Biochemist: The target is a 3'-5' exonuclease from Campylobacter, possibly just one domain of it, and its sequence is: MIKIILDTETNGLFDCSVLSFSALILDDLNNVVDVIDRYYYRDENEEENEQALSINGLYDDVIKQKRINAKYPKHFKDDLEILELVKSADLIICHNVAFDVKHLEKAFNVDLSNIDKYCTMRKTQYLYNATIFKNGEPKFPKLSESLEYCGVNANDIKNKLGLDFHNSLFDVYCTLEIYKYLQK
The binder is a 69-residue minibinder, and its starting sequence is: MPKRGDRPFTEEEKEEIIEIYFKDLQAEVAKTIREYEESGGEITLEQLKQEIRDAVDIFIGFVHKIEER

Folding the sequences together gives this model.
């Protein structure tokens, strides 16, 4: 059984390029057997989404630095190794599955509906009740709130990786800790 | 070394960005509904509802990213 924890950063909400892709590949015992951390330029003639870039910091000069030793395509849609990896998964794990899967499907023009998904946001919604919507439903927990419920200090992850939230590699390691907690 | 966008957002900055993204969500939902209406029955009501749920989840994902910033 191949499980993939993944996270994307994008040039907006809808109909936009993926600018980074990070993944942890897990075996049946939830050991990390591979780590992927790739950066891409937005598609030709696509305008910068200033709001998205102000959040993720993935301006062209930053992407260029991150790609100094890259041996993979410049644009996410052309990185067919990632497409084949995602299609090989028995389970896709994300903190917000709809976000990442929709961007993958759009980028590669594929349907991933037949692959099983695990959404840590949805799985922790009723466990972390810090805020309730007016209709009585708990709010959707952000990554840091779900991590806090699991008793994991985000600073420990930050210090080990030298990274922070809004970095897709950091985010997949946070999602891993939430997933592992939920499997106990 | 600090990079562009590495400081915390002020609450005012968060509100401004969320408002822009909410307008993007409204446009996406309007587009989704129009596609359903123009489909001649090819798009089912359940598919429409799922597309709208996905769009809302995508918006929530960005709100969470803003709140972590």
């Amino acid at each position: 059984m191949i499980k993939i924890i993944l996270d994307t950063e994008t040039n907006g909400l809808f109909d936009c390029s993926v600018l980074s892709f990070s993944a942890l590949i897990l075996d049946d015992l939830n050991n990390v057997v591979d780590v992927i951390d790739r950066y891409y330029y937005r598609d030709e003639n696509e305008e910068e989404n200033e709001q998205a870039l102000s959040i993720n910091g993935l301006y062209d000069d930053v992407i260029k630095q991150k790609r100094i030793n890259a041996k993979y395509p410049k644009h996410f849609k052309d990185d067919l190794e990632i497409l084949e990896l995602v299609k090989s998964a028995d389970l896709i794990i994300c903190h917000n599955v709809a976000f990442d899967v929709k961007h993958l499907e759009k980028a590669f023009n594929v349907d991933l509906s037949n692959i099983d998904k695990y959404c840590t946001m949805r799985k922790t919604q009723y466990l972390y009740n810090a805020t309730i919507f007016k209709n009585g439903e708990p709010k959707f927990p952000k990554l840091s709130e779900s991590l806090e419920y699991c008793g994991v200090n985000a600073n420990d992850i930050k210090n080990k990786l030298g990274l922070d939230f809004h970095n897709s590699l950091f985010d997949v390691y946070c999602t891993l800790e939430i997933y592992k907690y939920l499997q106990k | 070394m600090p990079k562009r966008g590495d400081r915390p957002f002020t609450e005012e900055e968060k509100e401004e960005i969320i408002e822009i993204y909410f307008k993007d969500l409204q446009a996406e939902v309007a587009k989704t509904i129009r596609e359903y209406e123009e489909s001649g029955g090819e798009i089912t009501l359940e598919q429409l509802k799922q597309e709208i749920r996905d769009a809302v989840d995508i918006f929530i994902g960005f709100v969470h990213k803003i709140e972590e910033r």
Which part of the target does it sit on?

Structural biologist: A groove lined by target residues Leu13 and Phe14 in a loop, Gln51 to Ile55 and Phe99 to Lys102 on helices, and Phe140 to Ser144 at one end. Binder helix 2 fills much of it: Ile58 and Phe62 pack among Leu13, Phe14 and Phe99, while Glu51 and Asp54 pair with Lys102 and Asp57 pairs with Arg122. Helix 1 lies along Leu13, Phe14 and Gln51, and the N-terminal loop reaches Ser54 and Tyr59. All of this, poses and binding outcomes alike, is predicted by computer; nothing here has been measured.

Biochemist: Trial 1 is Asp24His, in binder helix 1. An acid becomes an aromatic ring. What happens?

Structural biologist: Predicted affinity is essentially unchanged. Asp24 only grazes the target's Phe14, and His24 makes similarly faint contact with Leu13, Phe14 and Asn49. Neither side chain seems to engage enough to matter, so the parent sequence stays as it is.

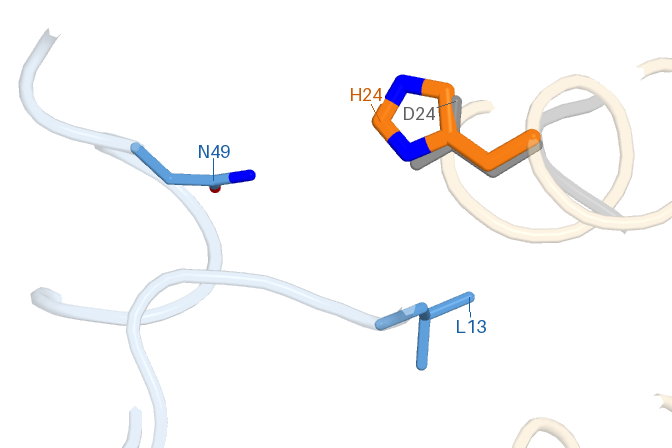
Asp24His, with the old side chain in gray, the new one in orange and target residues Leu13 and Asn49 in blue. In every panel, a dashed line is a polar contact in that particular model; a bond that most other predictions lack is treated as absent in the text.

Biochemist: Trial 2 is Ala55Gly, in helix 2. It removes a single methyl group.

Structural biologist: It is expected to bind about as well as the parent sequence, which is kept. Ala55 packs on the target's Phe14, and Gly55 all but loses that contact. Elsewhere, the backbone of binder Met1 picks up a hydrogen bond to Glu50, while Glu68 loses one to the backbone of Ser144. The small loss at Phe14 may simply be offset.

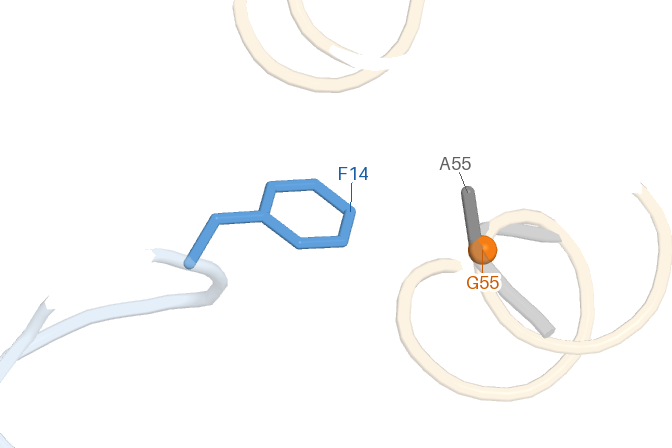
Ala55Gly beside target residue Phe14.

Biochemist: Trial 3 is Glu28Met, in helix 1, trading a negative charge for a flexible, greasy chain.

Structural biologist: No real change in predicted affinity, so Glu28 stays. It packs on Phe14 but sits near the target's Asp15, a like charge. Met28 keeps the Phe14 contact and removes the clash of charges, yet gains nothing overall. That repulsion is probably weak.

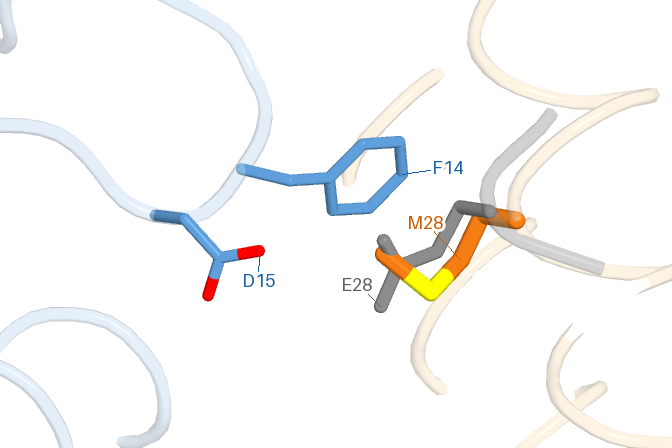
Glu28Met near target residues Phe14 and Asp15.

Biochemist: Trial 4 is Lys65His, near the end of helix 2.

Structural biologist: The mutation is expected neither to help nor to hurt, and it isn't carried forward. Lys65 forms a salt bridge with the target's Glu9 and packs on Phe99. His65 gives up both and packs on Ile55 instead. Asp54 also loses its salt bridge with Lys102, while Asp57 and Ile58 gain packing. The new contacts may make up for the lost ones.

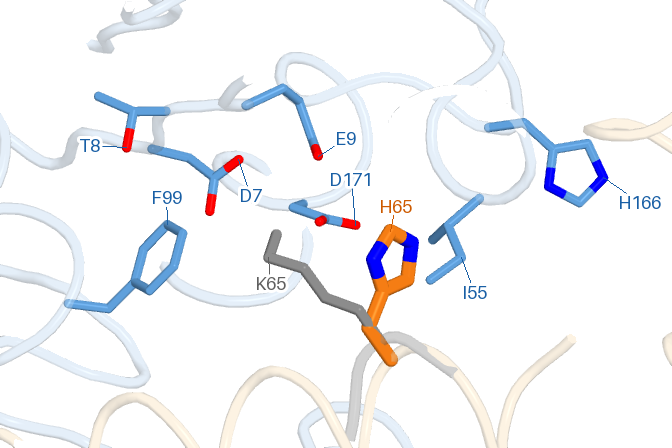
Lys65His among target residues Asp7, Thr8, Glu9, Ile55, Phe99, His166 and Asp171.

Biochemist: Trial 5 is Lys31Trp, in helix 1: a positive charge out, a large aromatic in.

Structural biologist: Predicted affinity holds level, and Lys31 is retained. It forms a salt bridge with the target's Asp15, whereas Trp31 finds no lasting partner. Losing the charge pair at so little cost suggests that it contributes little in this model.

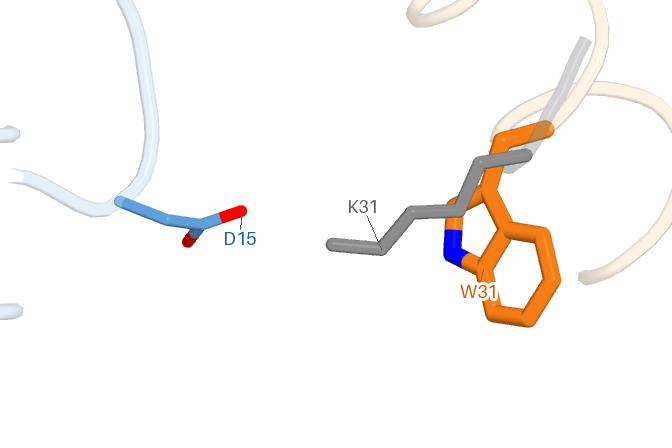
Lys31Trp near target residue Asp15.

Biochemist: Trial 6 is Tyr21Arg, also in helix 1. Now an aromatic gives way to a long, charged chain.

Structural biologist: This one is expected to be a weaker binder, so Tyr21 stays. Tyr21 packs on Leu13, Gln51 and Ile55, and its side chain hydrogen-bonds to the backbone of Ala52. Arg21 keeps only the Leu13 contact. A charged side chain is probably a poor replacement for an aromatic one beside leucine and isoleucine.

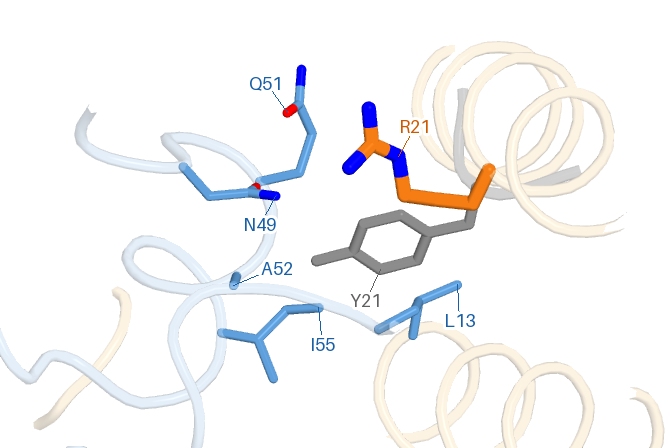
Tyr21Arg among target residues Leu13, Asn49, Gln51, Ala52 and Ile55.

Biochemist: Trial 7 is Arg69Ser, at the binder's C-terminus. Most of the side chain goes.

Structural biologist: Predicted affinity barely moves, and the parent sequence stands. Arg69 hydrogen-bonds through its side chain to the backbone of Ser54, and it packs on His166. Ser69 is too short to keep either up, and only brushes Ile55 and His166. The contacts alone would suggest a loss, so they don't explain this result.

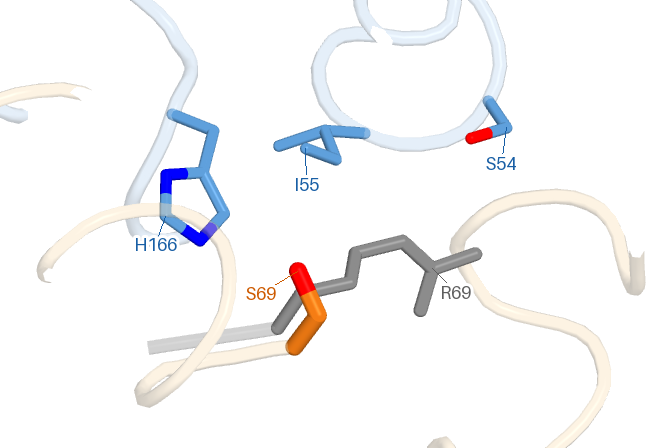
Arg69Ser near target residues Ser54, Ile55 and His166.

Biochemist: Trial 8 is Met1Leu, at the other end of the chain, in the N-terminal loop.

Structural biologist: Predicted affinity is higher, and Leu1 enters the parent sequence. Met1 has no stable contact with the target. Leu1 packs on Glu50, Gln51 and Ser54, and its backbone hydrogen-bonds to Glu50. Next to it, the backbone of Pro2 bonds to Ser54. The gain plausibly comes from the loop settling onto this helix.

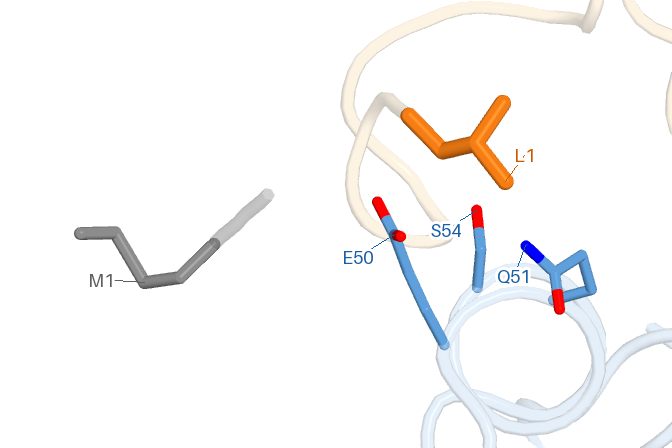
Met1Leu near target residues Glu50, Gln51 and Ser54, with the old binder laid onto the new pose.

Biochemist: Trial 9 is Gly61Ala, in the middle of helix 2. This time a methyl group is added.

Structural biologist: The mutation is expected to help, so Ala61 joins Leu1 in the parent sequence. Gly61 lies close to the target's Asn96 but hardly meets it. Ala61 packs on Phe99, and Lys65 now packs on Ile55. The added methyl likely gives Phe99 a little more greasy surface to rest against.

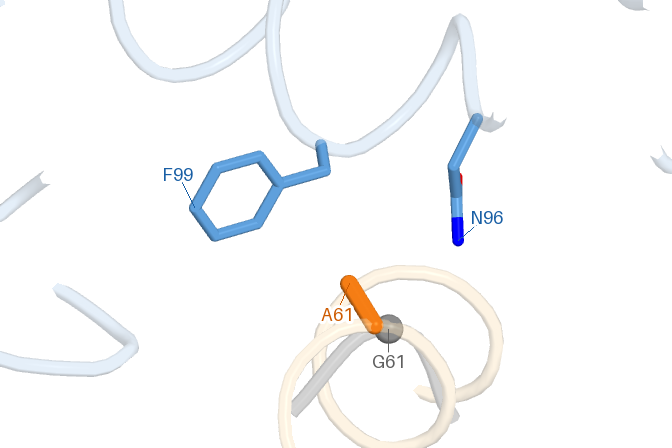
Gly61Ala near target residues Asn96 and Phe99.

Biochemist: Trial 10 returns to position 24 in helix 1, with Asp24Pro.

Structural biologist: It is expected to be a far weaker binder, and it is dropped. In the current parent sequence Asp24 packs on Phe14; with Pro24, the prediction no longer settles on a reliable complex, so there are no contacts to compare. Proline tends to break helices, which is the likely cause, since His24 was tolerated.

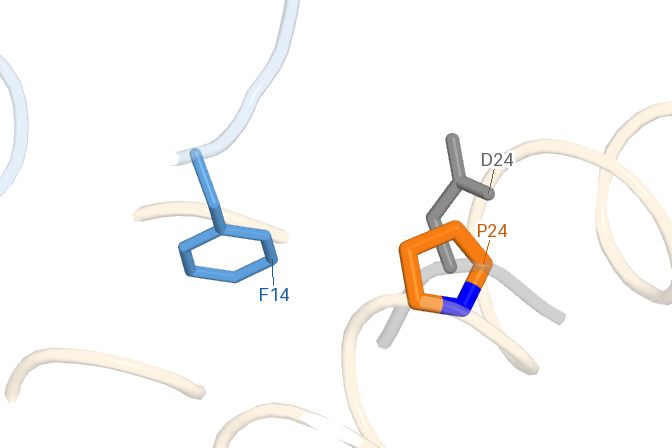
Asp24Pro near target residue Phe14.

Biochemist: Trial 11 is Glu68His, near the end of helix 2.

Structural biologist: Predicted affinity is lower, and Glu68 is kept. Its side chain hydrogen-bonds to the target's Ser144 and packs on Lys142 and His166. His68 keeps His166 and adds Phe165, but loses Ser144 and Lys142. Giving up an acid beside a lysine is a plausible reason.

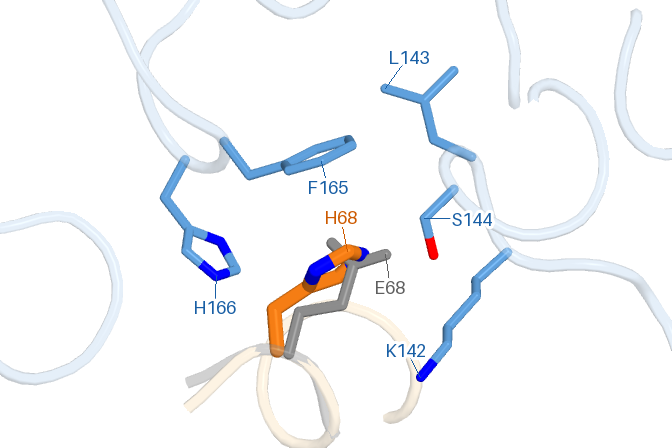
Glu68His among target residues Lys142, Leu143, Ser144, Phe165 and His166.

Biochemist: Trial 12 goes back to position 21 with Tyr21Phe. The ring stays and only the hydroxyl goes.

Structural biologist: It is expected to be a stronger binder, and Phe21 is carried forward with Leu1 and Ala61. Tyr21 packs on Leu13 and Gln51 and hydrogen-bonds to the backbone of Ala52. Phe21 loses that bond, keeps the packing and adds Ile55. This greasy spot seems to favor a wholly nonpolar ring.

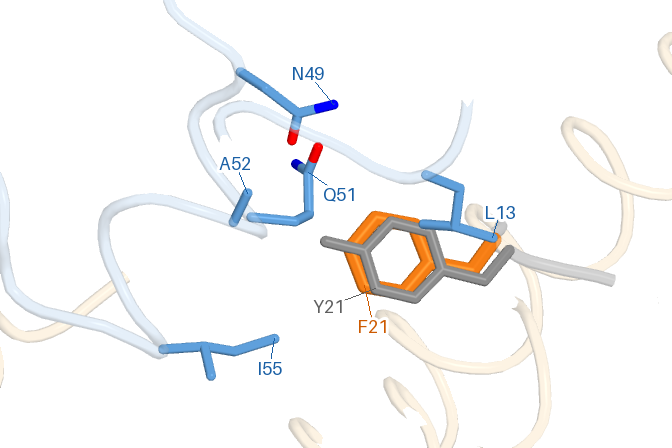
Tyr21Phe among target residues Leu13, Asn49, Gln51, Ala52 and Ile55.

Biochemist: Trial 13 is Ile17Leu, early in helix 1, swapping one greasy side chain for another of the same size.

Structural biologist: Predicted affinity stays where it was, and so does Ile17. Both side chains pack on the target's Gln51. The N-terminal loop shifts its hydrogen bonds slightly, with no net effect. Such similar side chains probably do the same job here.

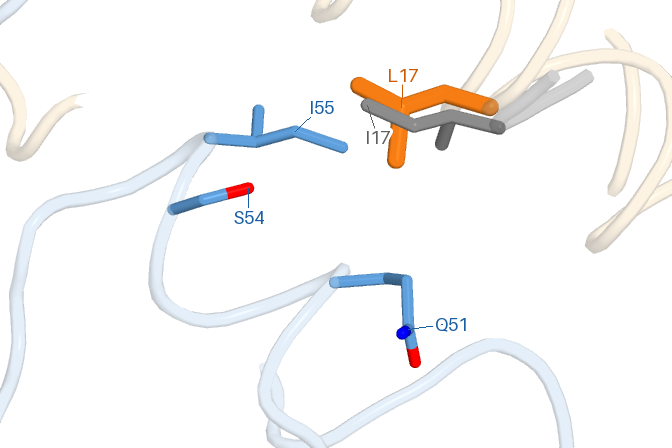
Ile17Leu near target residues Gln51, Ser54 and Ile55.

Biochemist: Trial 14 is Lys65Leu, the second mutation at this position.

Structural biologist: It is expected to hurt, so Lys65 remains. Lys65 has its salt bridge with Glu9 and packs on Ile55; Leu65 packs on Lys142 instead. The whole pose shifts, and Leu1 loses its hold on Gln51 and Ser54. Losing the salt bridge can't be the full explanation, because His65 lost it too without a predicted penalty, albeit in an earlier parent sequence. The shift may matter more.

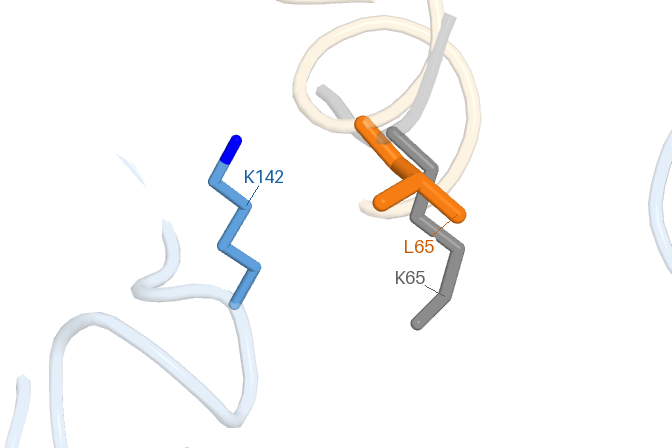
Lys65Leu near target residue Lys142, with the old binder laid onto the new pose.

Biochemist: Trial 15 is Lys31Arg, which keeps the positive charge.

Structural biologist: Predicted affinity is much the same, and the parent sequence is unchanged. Arg31 preserves the salt bridge with Asp15 but comes near the target's Lys106, a like charge. Holding on to the charge pair brings no advantage, in line with its apparently small role.

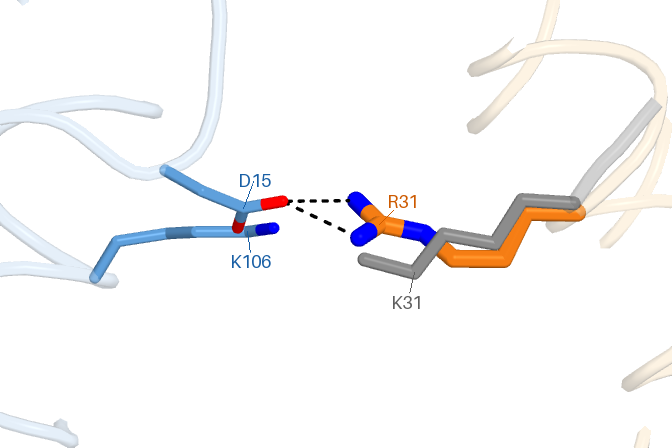
Lys31Arg near target residues Asp15 and Lys106.

Biochemist: Trial 16 is His64Trp, in helix 2, a much bulkier aromatic.

Structural biologist: The result is a weaker predicted binder, and His64 stays. Its side chain hydrogen-bonds to the backbone of Phe140 and packs on Phe140 and Lys142. Trp64 packs more widely, reaching Phe133 and Lys139, but that hydrogen bond is gone. Asp54 and Asp57 also lose packing on Lys102 and Ala98. The larger ring may be displacing its neighbors.

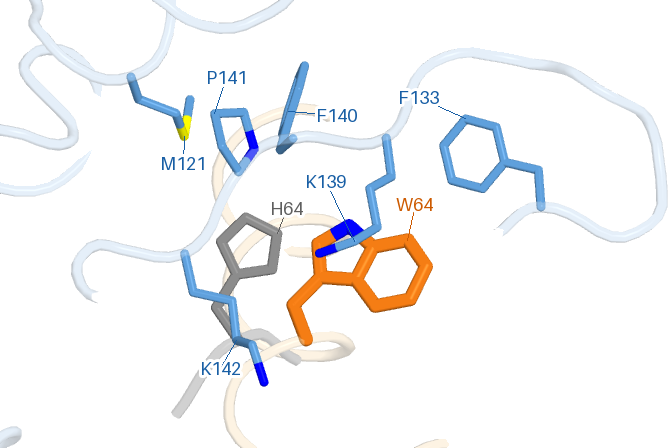
His64Trp among target residues Met121, Phe133, Lys139, Phe140, Pro141 and Lys142.

Biochemist: Trial 17 is Lys31Tyr, another aromatic at position 31.

Structural biologist: No meaningful difference is predicted, so Lys31 is kept. Like Trp31, Tyr31 loses the salt bridge with Asp15 and finds nothing lasting in return. The position again looks permissive.

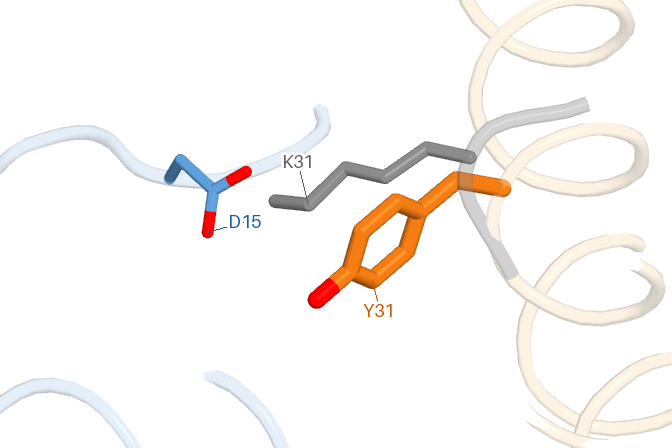
Lys31Tyr near target residue Asp15.

Biochemist: Trial 18 is Arg4Tyr, in the N-terminal loop.

Structural biologist: Predicted affinity is lower, and Arg4 stays. Its side chain hydrogen-bonds to the backbone of Ile55, and it packs on Asn56, Gly57 and His166. Tyr4 packs on Ser54 instead, and Leu1 loses its packing on Gln51 and Ser54. Tyrosine probably can't replace arginine's long, polar reach here.

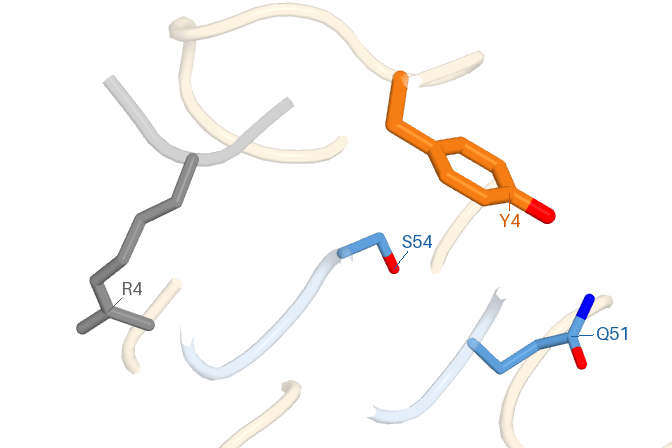
Arg4Tyr near target residues Gln51 and Ser54, with the old binder laid onto the new pose.

Biochemist: Which design stands at the end?

Structural biologist: The parent sequence carrying Met1Leu, Gly61Ala and Tyr21Phe. Its predicted affinity is far higher than the starting design's, and its modelled interface is confident. The sequence is: LPKRGDRPFTEEEKEEIIEIFFKDLQAEVAKTIREYEESGGEITLEQLKQEIRDAVDIFIAFVHKIEER

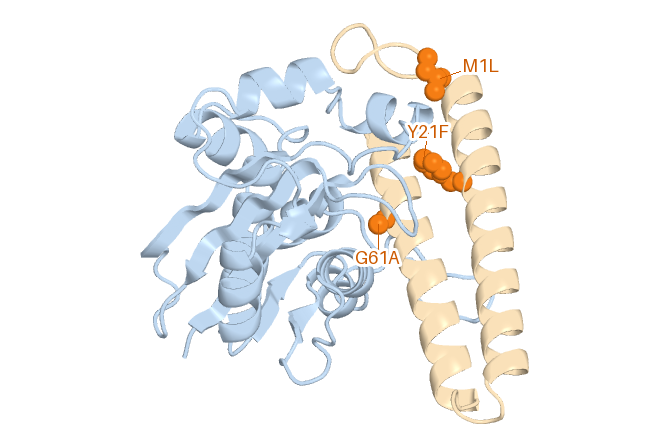
The whole final complex, with the target in pale blue, the binder in pale orange and the side chains that differ from the start as orange spheres.

Biochemist: So what does this target want from a binder?

Structural biologist: The predictions favor greasy side chains where the target is greasy. Position 21 wants an aromatic against Leu13 and Ile55, with phenylalanine ahead of tyrosine and arginine a poor choice. Position 61 prefers alanine to glycine, next to Phe99. Position 1 favors leucine, which helps anchor the loop on Gln51 and Ser54.

Biochemist: And the polar positions?

Structural biologist: They favor particular partners. Arg4 suits the stretch from Ile55 to Gly57, His64 the backbone of Phe140, and Glu68 the pair Lys142 and Ser144; the one replacement tried at each is predicted to weaken binding. Position 65 is less clear: histidine is tolerated and leucine is not, though they were tried in different parent sequences. Ile58, Phe62 and Asp57 make prominent contacts too, but no mutation tests them.

Biochemist: Where is there freedom, and what should be avoided?

Structural biologist: Position 31 accepts lysine, arginine, tryptophan or tyrosine with little predicted effect, so its salt bridge with Asp15 isn't worth chasing. The single swaps tried at positions 17, 28, 55 and 69 are also neutral. The predictions advise against proline within helix 1, a charged chain at position 21, and extra bulk at position 64, where wider packing doesn't make up for what is lost.